# Designing a minibinder against an NADPH-dependent F420 reductase

The surface this binder covers centers on the first β-strand of an NADPH-dependent F420 reductase from the Terrabacteria group. A loop leads away from the strand, and helices flank it with a mix of hydrophobic and charged side chains. The 63-residue minibinder pairs its own second strand with the target's strand and sets a helix on either side.

Target sequence: MVIDTSNYYPGMLSEPIEAVDNGQVESVYTAELLGRPVVKAWNAALAETQRTKGVPAGTPGRLAIPVAGDFEEARKVAMSLVDDTGFDAYDAGTLADSWRQQPNSPAYCTELTLDELPAALAAADRVKDAAIRDSVPERLATLPATATLEDVVEMNRAAHR

Starting binder: MRVEVVEDYDYAGIDREVAKEDIRRAEENGDVVIYVAAETGNPEVFERVAEIYRELVERYRRR

Every structure and outcome here is computed, so each is a plausible prediction that no experiment has checked. Each step applies swaps to the best design so far. Swaps are always in the binder, and residues belonging to the target are identified as such.

1. The Ile23→Arg/Glu39→Ser mutant should bind far less avidly than the starting design. In the first helix, Ile23 rests against target Leu34 and Arg36. Arginine keeps both contacts and adds a hydrogen bond to the backbone of target Leu34, but it places one positive charge beside another. In the loop after the pairing strand, Ser39 loses the glutamate's hydrogen bond to the backbone of target Asn7. Either swap could be responsible, and neither is kept.

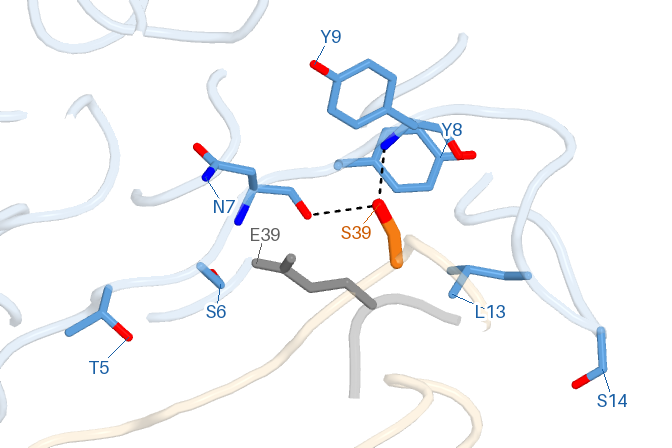
Glu39→Ser near target Ser6, Asn7 and Tyr9, with the old side chain gray, the new one orange and target residues blue. These views use one predicted model apiece and draw its polar contacts as dashes; the text goes by what most predictions agree on, which may be fewer bonds.

2. The Val33→Asp/Ile52→Tyr form is predicted to grip far less tightly and is dropped. Val33 pairs its backbone with target Met1 and Ile3 while its side chain meets target Val2. Ile52, in the second helix, lies against target Ala47 and Gln50. The variant has no reliable bound position, so its contacts are unknown. Aspartate is generally a poor strand former, and tyrosine may be too bulky here.

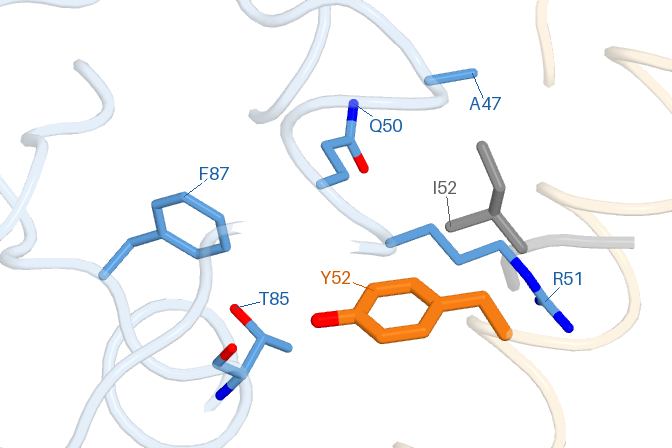
Ile52→Tyr beside target Ala47, Gln50 and Arg51.

3. Modelling Lys20→Gly/Ile23→Leu/Tyr35→Val/Tyr60→Phe shows a large loss of binding, and the set is discarded. Lys20, Ile23 and Tyr35 all touch target Leu34, so that cluster is altered from several sides at once. Phenylalanine also lacks the hydroxyl that lets Tyr60 hydrogen-bond to target Asp84. These are plausible costs, but no dependable complex emerges to confirm them.

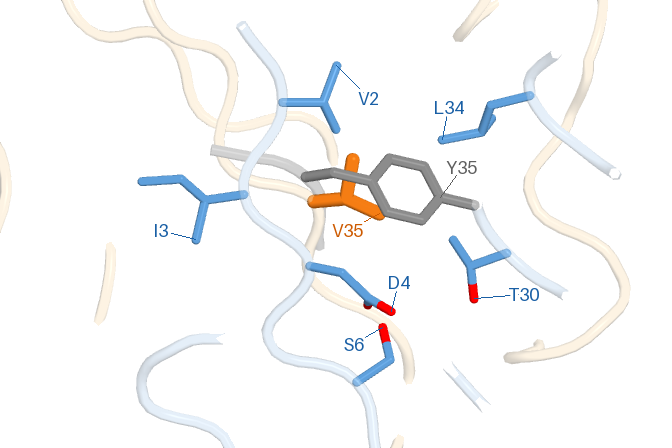
Tyr35→Val among target Val2, Asp4, Thr30 and Leu34.

4. The Val32→Trp/Tyr53→Ser change sharply decreases predicted affinity and is not kept. Val32, on the pairing strand, sits among target Met1, Ile3 and Val77. Tyr53 reaches from the second helix to target Thr5 and Trp42 and hydrogen-bonds to target Gln50. How this variant would dock is uncertain, though tryptophan might crowd the first site while serine leaves a gap at the second.

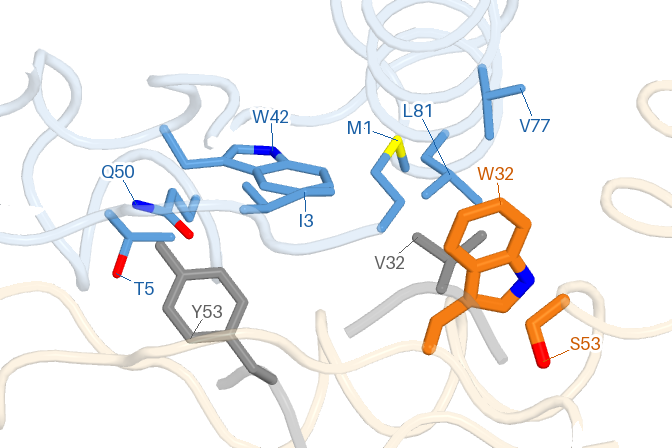
Val32→Trp/Tyr53→Ser with target Ile3, Trp42, Gln50 and Val77.

5. The Tyr11→Val/Ile23→Glu/Val32→Met/Glu39→Thr mutant should bind far less avidly, so it is set aside. Tyr11, in a loop, only grazes target Ser6 and Leu33. The other swaps disturb firmer contacts: a charge replaces the hydrophobe beside target Leu34, a longer chain replaces the valine by target Ile3, and the glutamate bonded to target Asn7 goes. With no trustworthy bound structure, their effects cannot be separated.

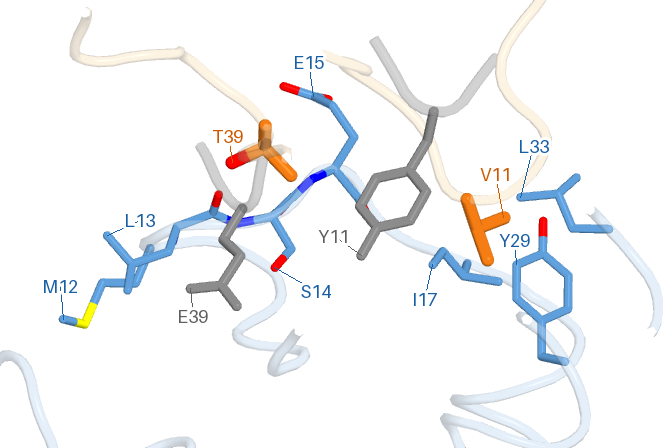
Glu39→Thr and Tyr11→Val near target Leu13, Ile17 and Leu33, with the variant laid onto the earlier design's pose.

6. The Lys20→Arg/Glu39→Asp/Leu56→Arg/Arg63→Glu form is expected to grip far less tightly and is dropped. Leu56 lies against target Trp42 and Thr85. Arginine trades that packing for a salt bridge to target Asp84, while position 63 loses its own bridge there. Nearby, binder Tyr53 loses its hydrogen bond to target Gln50. Arg20 gives up contact with target Leu34, and Asp39 scarcely reaches target Asn7. The new ion pair apparently cannot repay these losses.

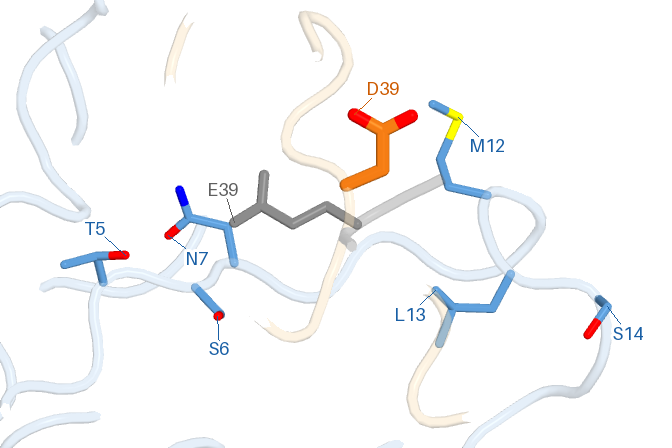
Glu39→Asp near target Ser6, Asn7 and Leu13.

7. Evaluated together, Thr40→Leu/Ile52→Glu hurt predicted binding, and neither stays. Loop residue Thr40 shares a backbone hydrogen bond with target Leu13, whereas leucine leans on target Tyr9 and Met12 without it. Glu52 gains a salt bridge to target Arg51 but leaves target Gln50, and binder Tyr60 loses its bond to target Asp84. Again, an added salt bridge does not guarantee a better interface.

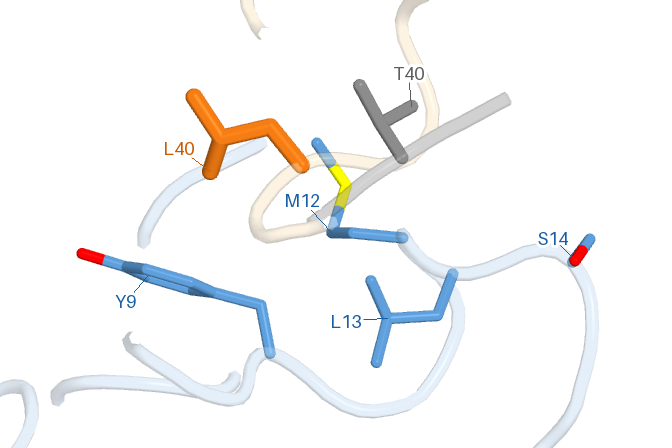
Thr40→Leu beside target Tyr9, Met12 and Leu13.

8. The Tyr35→Ser/Glu39→Thr/Leu56→Gln/Tyr60→Leu change greatly decreases computed affinity and is discarded. It removes the ring lying against target Thr30 and Leu34, along with the ring against target Leu81. It also makes the leucine beside target Trp42 polar and shortens the residue at target Asn7. The binder cannot be placed with confidence, perhaps because so much hydrophobic surface disappears at once.

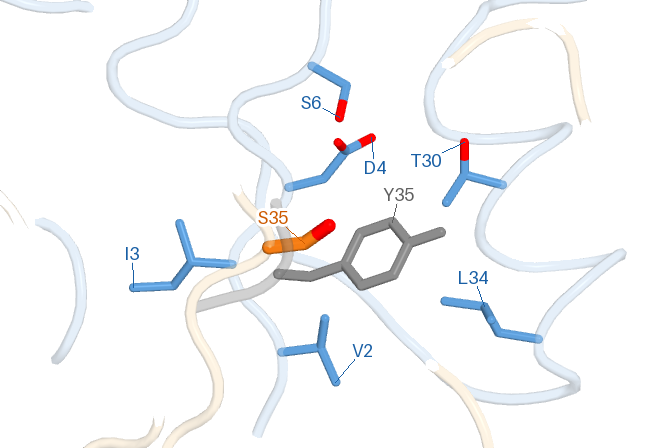
Tyr35→Ser among target Val2, Asp4, Thr30 and Leu34.

9. The Val32→Met mutant should bind far less avidly, so valine stays. Methionine still touches target Met1 and Val77, but it exchanges target Ile3 for target Leu81. The binder's own Met1 loses contact with that leucine, and binder Glu27 loses its hydrogen bond to the target's first residue. Since both side chains are hydrophobic, this lone swap points to shape: a compact, β-branched residue probably fits better beside the paired strands.

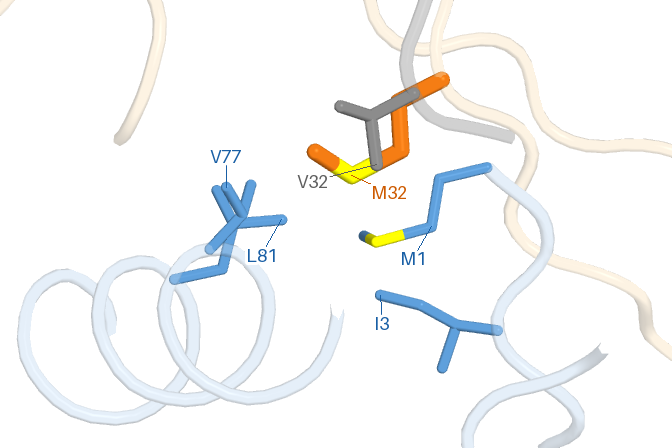
Val32→Met among target Met1, Ile3, Val77 and Leu81.

10. The Lys20→Tyr/Arg48→Pro form is predicted to grip about as tightly as the best design so far, which stays unchanged. Tyr20 keeps contact with target Leu34 but loses the lysine's hydrogen bond to the backbone of target Leu33. In the second helix, Pro48 removes a positive charge near target Arg51 and accepts a backbone hydrogen bond from it. Gains and losses may cancel, or both swaps may matter little.

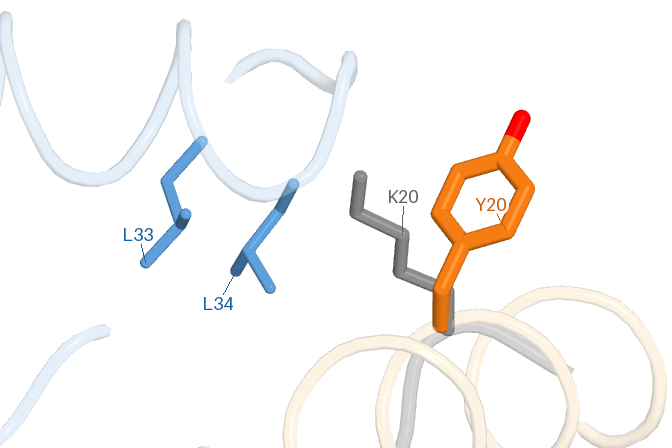
Lys20→Tyr beside target Leu33 and Leu34.

11. Modelled alone, Ile23→Gln hurts binding badly and is dropped. Glutamine stays against target Arg36 but shifts from target Leu34 to target Val2, which binder Val33 no longer contacts. Binder Glu27 also loses its hydrogen bond to target Met1. A polar amide seems a poor substitute for isoleucine where the first helix covers this hydrophobic patch.

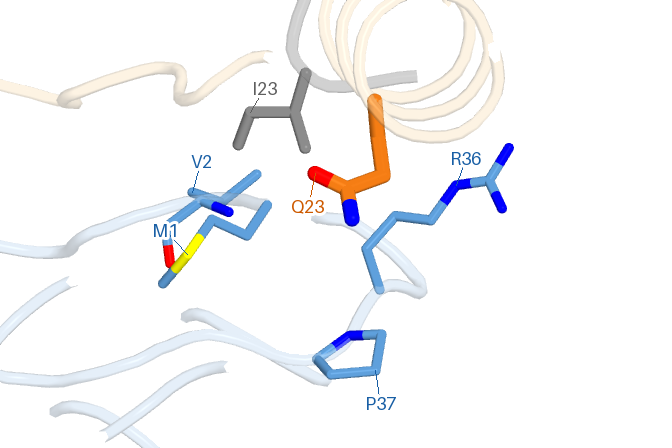
Ile23→Gln near target Met1, Val2 and Arg36, with the old binder laid onto the new pose.

12. The Glu39→Ser change increases predicted affinity and gives a new best design so far. Glutamate touches target Ser6 and Asn7 and hydrogen-bonds to the latter's backbone, while serine simply rests against that asparagine. The contacts do not explain the gain, although a small, neutral residue may be cheaper to shield from water. The same swap appears in step 1, which suggests that Ile23→Arg is the liability there.

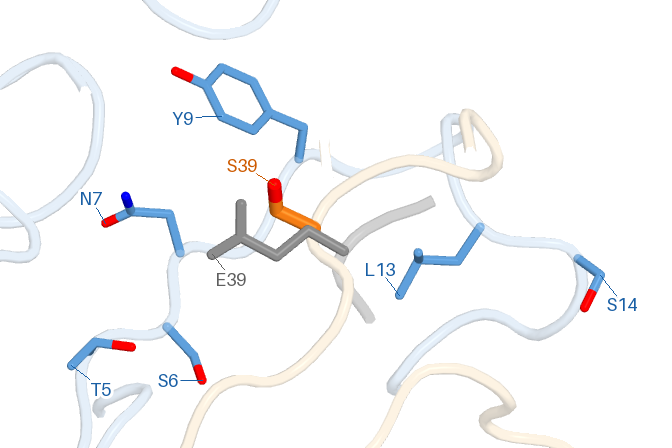
Glu39→Ser near target Ser6, Asn7 and Tyr9.

13. The Tyr11→Phe/Ile23→Val/Val33→Ile/Thr40→Arg mutant should bind less avidly than the Ser39 design and is not kept. Tyr11 now touches target Leu13, and phenylalanine extends that to target Ser6, Ile17, Tyr29 and Leu33. Val23 and Ile33 retain their predecessors' partners. However, Arg40 only brushes target Met12, where threonine sits snugly, and binder Val32 loses target Val77. Broader contact in one loop does not ensure an overall gain.

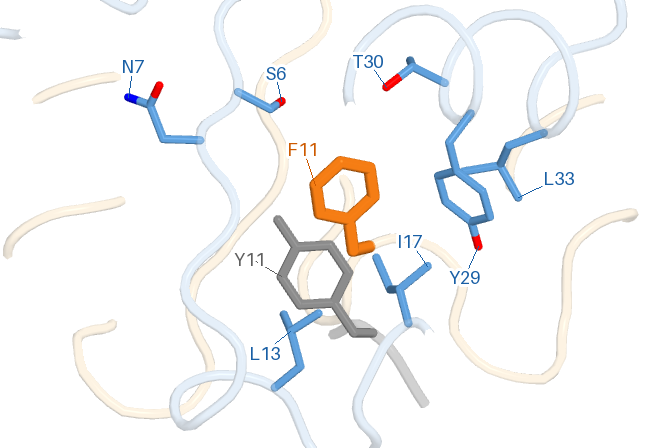
Tyr11→Phe among target Leu13, Ile17, Tyr29 and Leu33, with the old binder laid onto the new pose.

14. The Tyr35→Ile/Val36→His/Val49→His/Tyr60→Lys form is expected to grip far less tightly and is discarded. Ile35 preserves the strand's backbone hydrogen bonds, but its side chain meets target Val2 instead of target Thr30 and Leu34. His36 adds a hydrogen bond to target Thr5, His49 remains marginal by target Ala47, and Lys60 forms a salt bridge with target Asp84. Lost aromatic packing may outweigh these polar gains, though no swap is isolated.

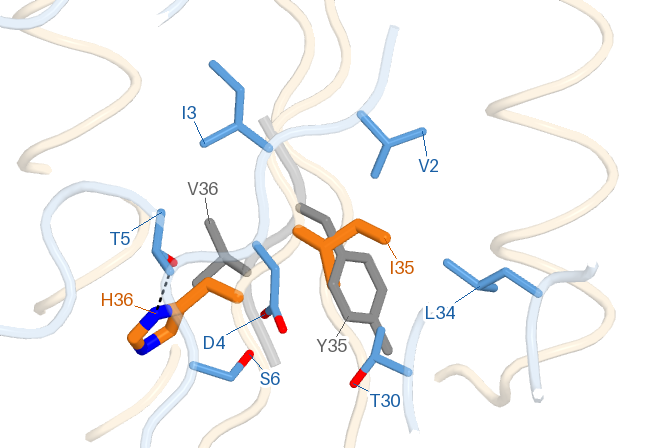
Tyr35→Ile/Val36→His with target Val2, Thr5, Thr30 and Leu34.

15. Evaluated as a pair, Tyr11→Arg/Ile52→Val help predicted binding, and both join Ser39. Arg11 leaves the tyrosine's spot on target Leu13, hydrogen-bonds to the backbone of target Asn7 and lies along target Ile17. Val52 keeps target Ala47 and Gln50 and adds target Arg51. Binder Ser39 also gains a backbone hydrogen bond with target Tyr9. A closer hold on the target's loop may explain the gain, despite some contacts lost elsewhere, but the credit belongs to the pair.

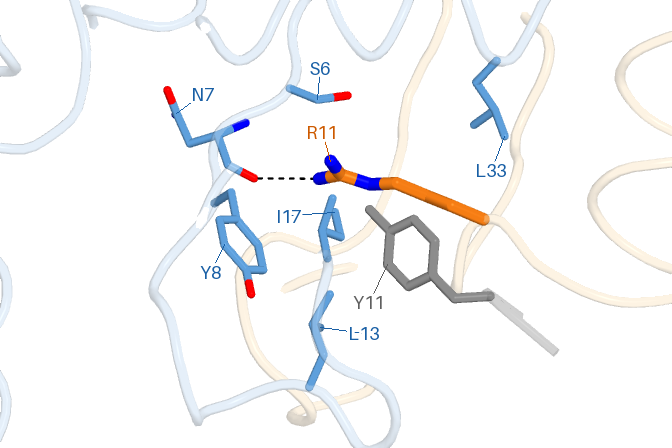
Tyr11→Arg near target Asn7, Leu13 and Ile17.

16. The Arg16→Leu/Glu27→Leu/Asn29→Glu/Arg61→Phe change increases computed affinity, and all are kept. Arg61 has no lasting partner, whereas phenylalanine settles against target Leu81, Asp84 and Thr85. Leu27 gives up the glutamate's hydrogen bond and salt bridge but lies against target Met1 and Arg36. Leu16 maintains contact with target Leu33, and position 29 stays off the interface. Added hydrophobic cover plausibly helps, even as binder Leu56 leaves target Trp42 and Thr85, though individual contributions are unknown.

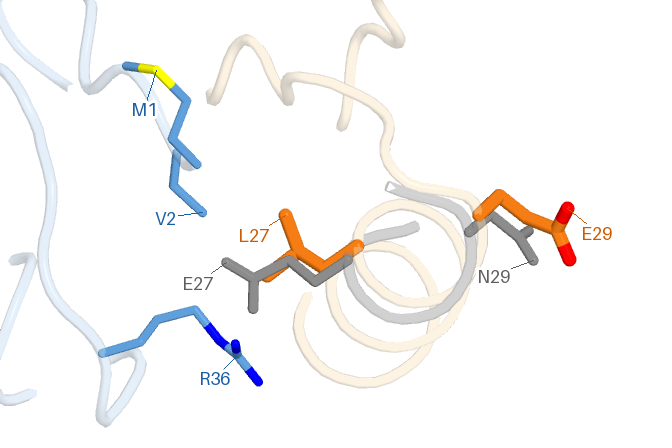
Glu27→Leu/Asn29→Glu with target Met1, Val2 and Arg36.

The best design overall comes from step 16 and carries Tyr11→Arg/Arg16→Leu/Glu27→Leu/Asn29→Glu/Glu39→Ser/Ile52→Val/Arg61→Phe. It is predicted to bind far better than the start, with a confidently modelled interface.

Final binder: MRVEVVEDYDRAGIDLEVAKEDIRRALEEGDVVIYVAASTGNPEVFERVAEVYRELVERYFRR

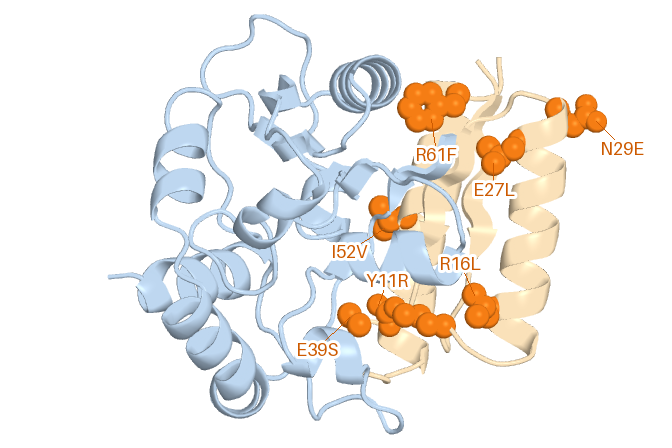
The final complex, with the target pale blue, the binder pale orange and side chains that differ from the start as orange spheres.

The predictions favor a binder built around strand pairing, with Val33 and Tyr35 bonded to the backbone of target Met1, Ile3 and Thr5. The side chains around that strand matter too. The clearest evidence supports compact valine at 32 and hydrophobic isoleucine at 23. Tyrosines at 35, 53 and 60 also appear valuable, covering target Leu34, Trp42 and Asp84 respectively, though they are only ever replaced alongside other residues.

Toward the edges, the predictions favor small, neutral serine at 39. As parts of combined swaps, they also favor arginine at 11 reaching the target's loop, valine at 52, leucines at 16 and 27, and phenylalanine at 61 over target Leu81 and Thr85. They argue against larger residues at 32, polar or charged ones at 23, and counting on a new salt bridge to make up for lost hydrophobic packing.